Client: I have a nanobody design against a bacterial XRE family transcriptional regulator, with both chains numbered sequentially. How does it sit?

Target: MPTSKRPASDARKVFGIRLREARWERDLTLEDVAEKADMNWSYIAQVERGERNVSIDNLAALADAVDMALPDLLQPLPAGTDDQKTQAVSKKKKQTNG

Starting nanobody: EVQLVESGGGLVQTGGSLRLSCTASGSLDSYSVLGWYRQVPGTQYELVAGINKNERKGYEDSVKGRFTISRDNAKNTLYLQMNSLKPEDTGMYYCAGKIAGSPKYSWGQGTQVTVSS

Co-folded model of the target and the binder:
């Protein structure tokens, strides 16, 4: 199955999930990260949900705020990612997602 | 080689409850954070709840107040108590743990939760 296309959503979801994990690992609240990154906490919540197109400078600031290297926050998720769909419409042809 | 095995999924009516379990083949203390993830086929993949080794808990907004994550270190088991279930909670639920000091994760194979109206 060809995996990648240019949808913005996969990278946003990966970063958001890994940012949230890093934040939880360190016992930080959204407000703690907001203060460290000089950002609004509701924006960070949206980033964690994969709802924002985040500039690379903001990605770097968020990584610094949680003491992670940016590449580590962009590591692919393990198996079970979103691509076992098929038919239903999707997968290959204009397949769906959620 | 640490393995995570989920159980407790099933079919339940709206308003019902389920408790998911995730048993690790080794100590839960090997993980810096443990979490439950869910995916509806063809839809988004979500991190639903997490618990770190200090037992601080975090939840996705749509499940706060209805779901509770907990761990029992003596049984090497992570739990997700799911109350007031809604059809939107239907999906495959996965247990995963980030290994402390490593970018690596352990992931389970998933357990299906189906909430009927």
């Amino acid at each position: 199955m060809p995996t990648s296309k240019r949808p913005a959503s996969d990278a946003r979801k990966v970063f958001g999930i890994r940012l949230r994990e890093a934040r939880w690992e360190r016992d930080l609240t959204l407000e703690d990260v907001a203060e460290k990154a000089d950002m609004n906490w509701s924006y960070i919540a949206q980033v964690e949900r994969g709802e924002r197109n985040v500039s690379i400078d903001n990605l770097a600031a968020l990584a610094d705020a949680v003491d992670m290297a940016l590449p580590d926050l962009l590591q692919p998720l393990p198996a079970g990612t979103d691509d076992q769909k098929t038919q239903a419409v999707s997968k290959k042809k204009k397949q769906t997602n959620g | 080689e640490v393995q995570l095995v989920e159980s407790g999924g099933g079919l339940v009516q709206t308003g019902g409850s389920l408790r998911l379990s995730c048993t690790a083949s080794g100590s839960l203390d090997s993980y810096s954070v443990l979490g439950w993830y869910r995916q509806v086929p063809g839809t988004q993949y979500e991190l639903v709840a997490g618990i770190n080794k200090n037992e601080r808990k975090g939840y996705e907004d749509s499940v706060k107040g209805r779901f509770t994550i907990s761990r029992d270190n003596a049984k090497n088991t992570l739990y997700l108590q799911m109350n007031s279930l809604k059809p939107e909670d239907t999906g495959m639920y996965y247990c995963a743990g980030k290994i402390a000091g490593s970018p690596k994760y352990s992931w389970g194979q998933g357990t299906q939760v189906t909430v009927s109206s």

Consultant: Every structure and binding effect here is computed, with nothing measured. The nanobody lies across a largely helical surface. In CDR1, Ser32 hydrogen-bonds to target Glu25. In CDR2, Asn52 hydrogen-bonds to the target's Trp24 backbone and Asp27, which also engages the binder's Asn54 and Arg56. In CDR3, Lys98 forms a salt bridge with target Glu25, and Tyr105 hydrogen-bonds to target Arg18 and Glu21.

The framework contributes too. Tyr37 hydrogen-bonds to target Glu21, Leu47 rests against target Arg20 and Trp24, Asp61 pairs with target Arg49, and Tyr45 and Trp107 meet the target's Leu77 and Pro78.

Client: Is there any binding benefit from N52L?

Consultant: None. It's a predicted liability. Leucine cannot make Asn52's hydrogen bonds to the target's Trp24 backbone and Asp27, which may be why this mutant has no reliable placement.

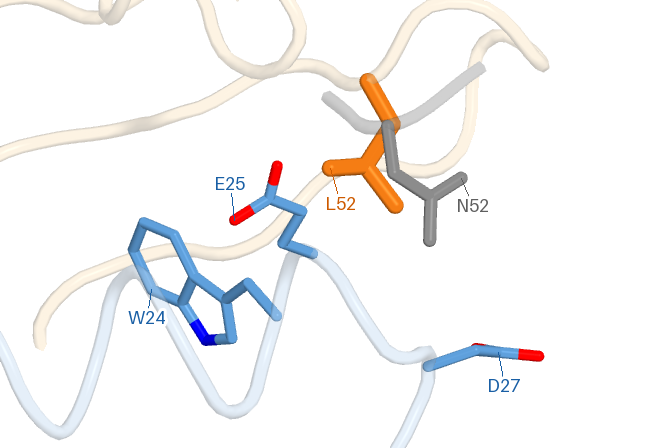
N52L beside target Trp24, Glu25 and Asp27, with the old side chain gray, the new one orange and target residues blue. Each close-up shows one of several predicted models, with close polar atoms joined by dashes; the text follows the consensus of the predictions, so the two can differ.

Client: Does Y59N reduce binding?

Consultant: No, predicted binding holds. Tyr59 in CDR2 only grazes target Trp24, and asparagine grazes target Arg20 instead. The ring seems to add little, and the starting design remains the incumbent.

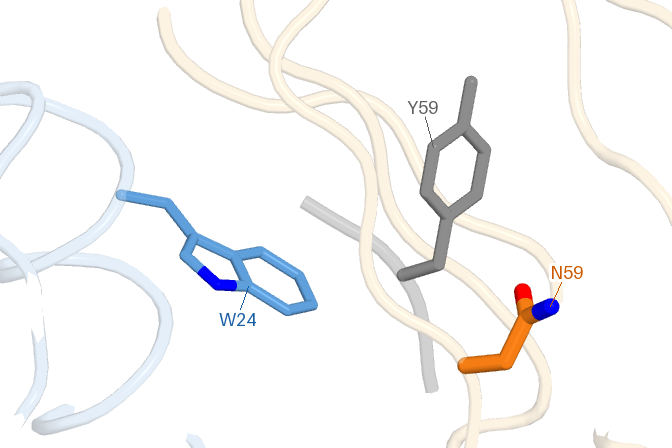
Y59N with target Trp24.

Client: Can you tell me whether G58V improves or worsens binding?

Consultant: Worsens it, by prediction. Gly58 in CDR2 sits at the edge of target Trp24, and with valine the pose becomes uncertain. Valine branches right beside the backbone, which may be awkward here.

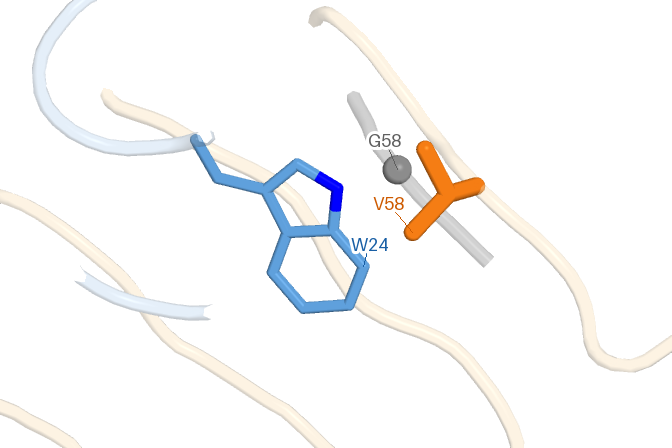
G58V with target Trp24.

Client: Any benefit from G50R/N54G?

Consultant: None; the pair is a computed liability, with no dependable pose. In CDR2, a long, charged arginine replaces a glycine that just reaches target Trp24, while Asn54's hydrogen bond to target Asp27 is given up. Either replacement could be responsible.

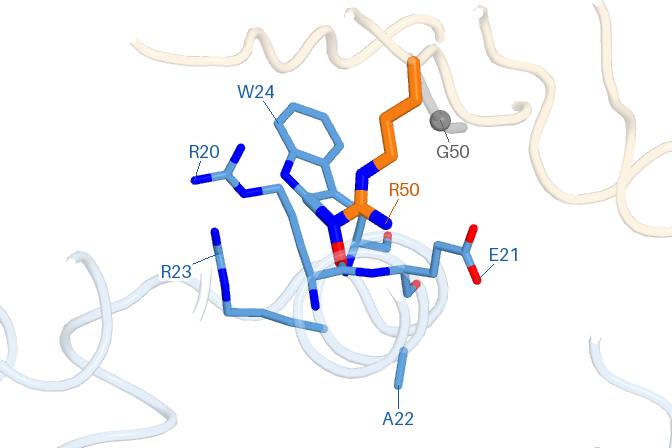
G50R with the target stretch from Arg20 to Trp24.

Client: Does G58T reduce binding?

Consultant: Yes, it's predicted to. The glycine's light touch on target Trp24 again gives way to an unsettled pose. Threonine is more polar than valine but branches the same way, so shape is a plausible shared cause.

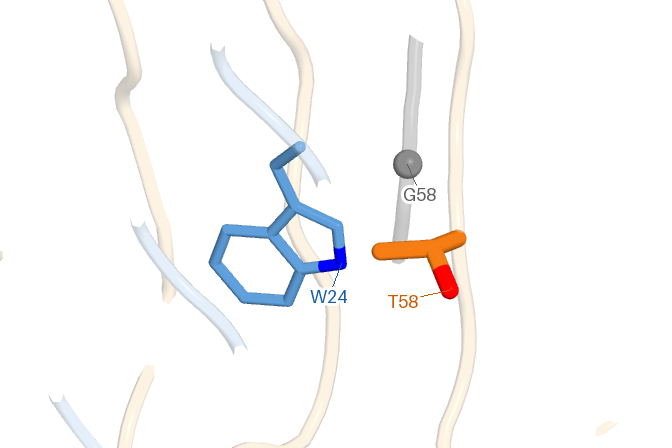
G58T with target Trp24.

Client: Does G50A alone improve or worsen binding?

Consultant: Neither; it looks neutral in the predictions. Alanine adds only a methyl group near target Trp24. The mutant's placement is doubtful, though, so I can't say that the methyl fits.

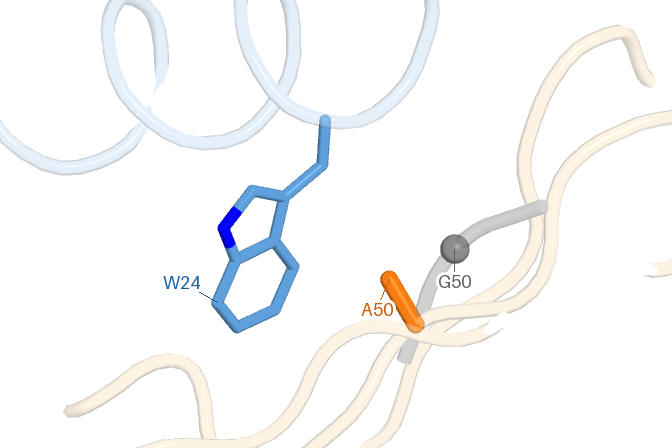
G50A with target Trp24.

Client: Any benefit from N54Y?

Consultant: No benefit and no harm are predicted. Asparagine's hydrogen bond to target Asp27 goes, and tyrosine lies against that residue instead. Either the bond is dispensable or the new contact makes up for it.

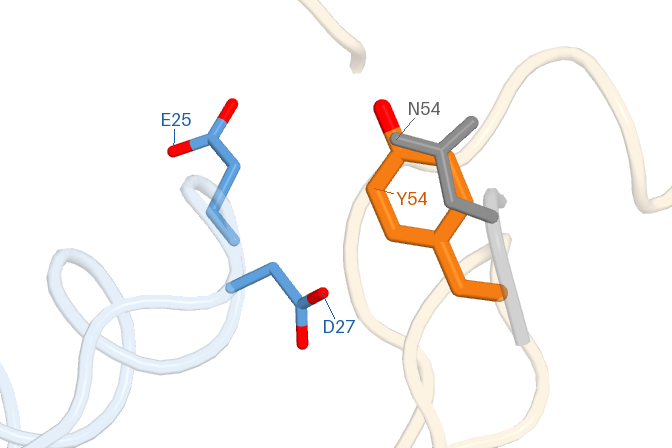
N54Y with target Glu25 and Asp27.

Client: Does N52R reduce binding?

Consultant: Yes, modelled binding drops. Arginine might seem a natural partner for target Asp27, but no trustworthy pose emerges. Taken with leucine, this suggests the spot needs asparagine's short polar reach to both Asp27 and the target's Trp24 backbone.

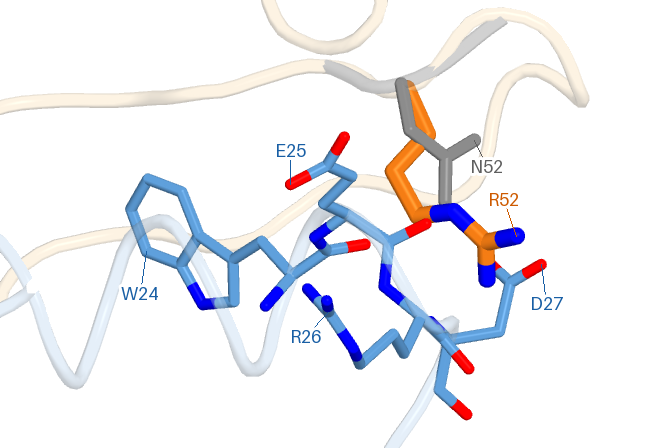
N52R laid onto the earlier design's pose, with target Trp24, Glu25, Arg26 and Asp27.

Client: Is S32N better or worse for binding?

Consultant: Neither, as computed. Ser32 touches and hydrogen-bonds to target Glu25. Asparagine could donate a similar bond, but the pose is too uncertain to tell.

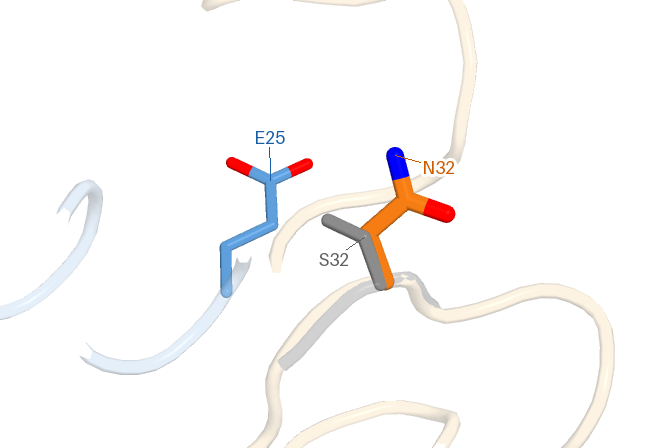
S32N laid onto the earlier design's pose, with target Glu25.

Client: Any benefit from Y59T?

Consultant: No predicted benefit, no harm. Threonine brushes target Trp24 much as tyrosine does. The nanobody shifts and its Asp61 loses the salt bridge to target Arg49, so that pairing may not be essential.

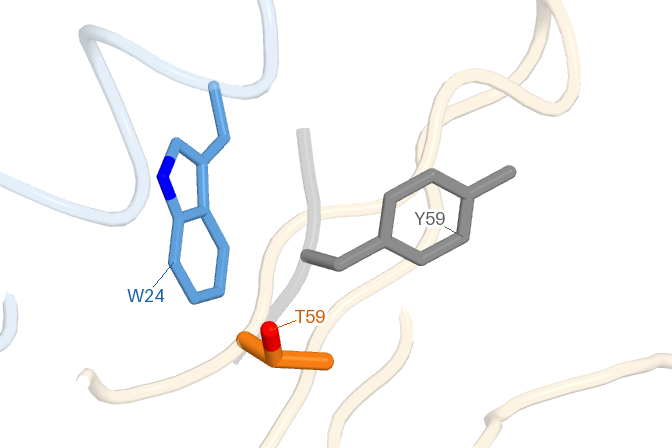
Y59T with target Trp24.

Client: Does G50S/Y59Q reduce binding?

Consultant: Yes, a reduction is expected. Both original residues only skim target Trp24, and the mutant has no convincing placement. Position 59 tolerates other polar residues, which casts some suspicion on Ser50, but neither replacement is isolated. The starting design is still the incumbent.

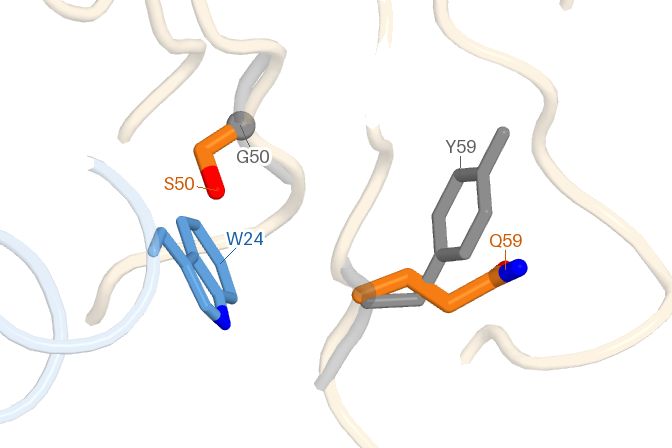
G50S/Y59Q laid onto the earlier design's pose, with target Trp24.

Client: Can you tell me whether R56K/P103E improves or worsens binding?

Consultant: Improves it, in the model, and this becomes the incumbent. Lys56 still lies against target Asp27 but lacks arginine's salt bridge. In CDR3, Pro103 has no steady contact, whereas Glu103 hydrogen-bonds through backbone to target Gln75 and meets target Asp72, despite their shared negative charge.

The pose also shifts. The binder's Gln44 gains a hydrogen bond to the target's Ser9 backbone, Leu47 reaches target Ile17, and Lys98 comes near the similarly charged target Arg26. The new fit may outweigh the poorer charge pairing, but neither replacement can take the credit alone.

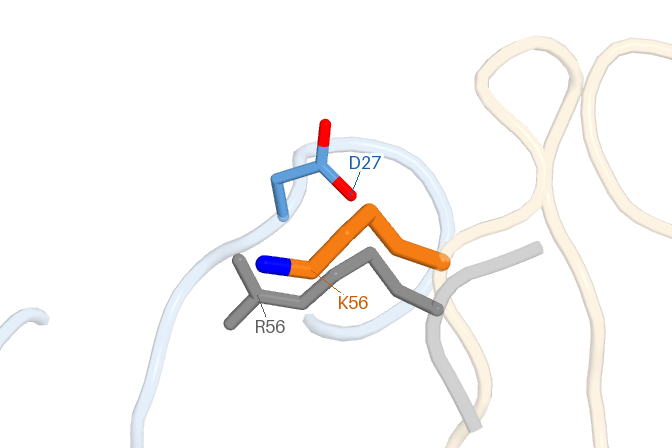
R56K with target Asp27.

Client: Any benefit from adding D29L?

Consultant: Yes, a predicted benefit, and it carries forward. Neither aspartate nor leucine at this CDR1 position touches the target consistently, so the contacts don't explain it. Losing a negative charge or altering the loop's shape could matter indirectly.

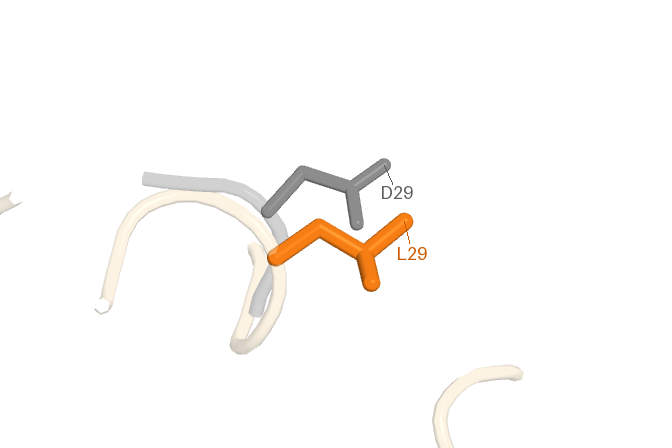
D29L, with no target residue close enough to be drawn.

Client: Does G58F reduce binding?

Consultant: No, computed binding holds, and the incumbent keeps glycine. Phenylalanine turns a glancing touch into real contact with target Trp24, without a net gain. Bulk alone therefore seems an unlikely explanation for valine and threonine. Their branching fits better, although those mutants come from the starting design.

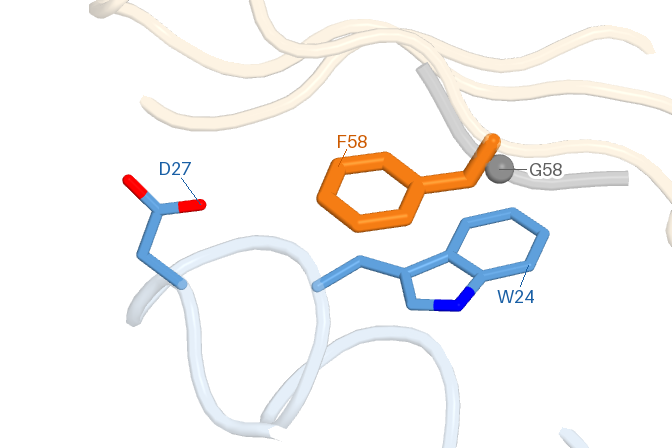
G58F with target Trp24 and Asp27.

Client: Does K98R improve or worsen binding?

Consultant: Worsens it, by prediction, so lysine stays. Arginine keeps the salt bridge to target Glu25, touches target Met68 and no longer sits close to target Arg26. But lysine's snug contact with Glu25 is lost, as is the hydrogen bond from binder Asn52 to target Asp27. The larger head group may unsettle that network.

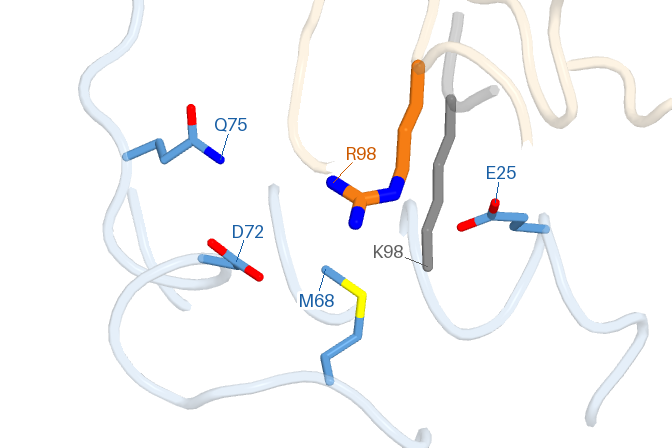
K98R with target Glu25, Met68, Asp72 and Gln75.

Client: Any benefit from V33L?

Consultant: Yes, a large predicted benefit, and it joins the incumbent. Val33 in CDR1 touches only target Glu25, while the longer leucine nestles against target Glu21, Trp24 and Glu25. It probably fills space between the tryptophan ring and the glutamates' carbon chains. The binder's Leu47 loses contact with target Ile17, and Tyr105 stops resting against target Arg18, but those losses appear affordable.

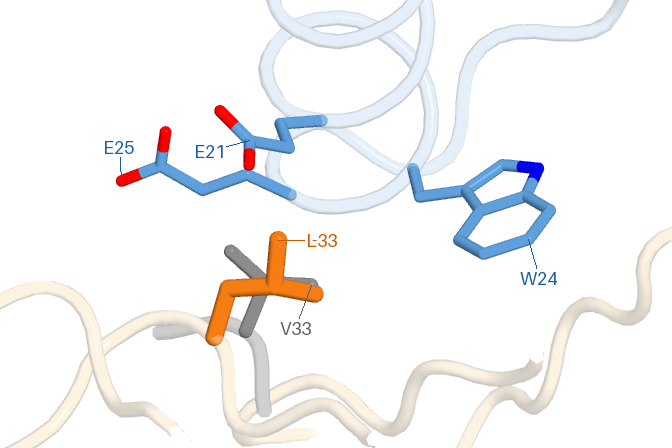
V33L with target Glu21, Trp24 and Glu25.

Client: Which design is best overall?

Consultant: The one carrying D29L/V33L/R56K/P103E. Its predicted binding is far better than the start's, and its interface is modelled with confidence.

Final nanobody: EVQLVESGGGLVQTGGSLRLSCTASGSLLSYSLLGWYRQVPGTQYELVAGINKNEKKGYEDSVKGRFTISRDNAKNTLYLQMNSLKPEDTGMYYCAGKIAGSEKYSWGQGTQVTVSS

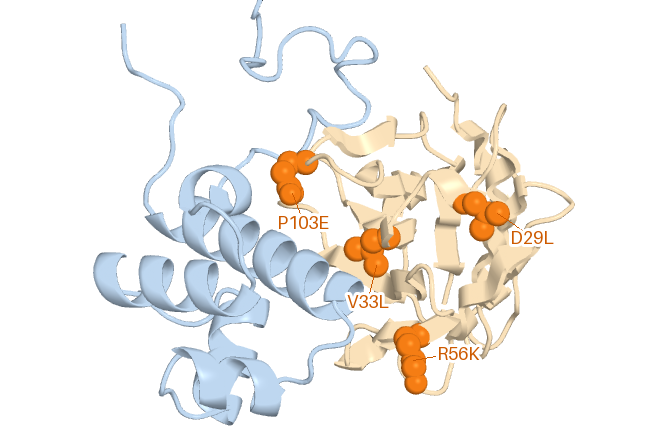
The whole final complex, with the target pale blue, the binder pale orange and side chains that differ from the start as orange spheres.

Client: What does this target want from a binder?

Consultant: The predictions favor a close fit around target Glu21, Trp24, Glu25 and Asp27. On the binder, that means hydrophobic leucine at 33, short polar asparagine at 52 and lysine at 98. Ser32 hydrogen-bonds to target Glu25, and Tyr37 and Tyr105 to target Glu21. Leu47 covers target Arg20 and Trp24, while aromatic Tyr45 and Trp107 cover the target's Leu77 and Pro78 loop.

They also favor Lys56 and Glu103 as a pair, and Leu29 for unclear reasons. Position 59 is permissive, and 54 accepts tyrosine. They argue against leucine or arginine at 52, arginine at 98, and valine or threonine at 58. Glycine is the cautious choice at 50, since every mutant altered there has an uncertain pose. Overall, fit appears a better guide than adding or preserving salt bridges.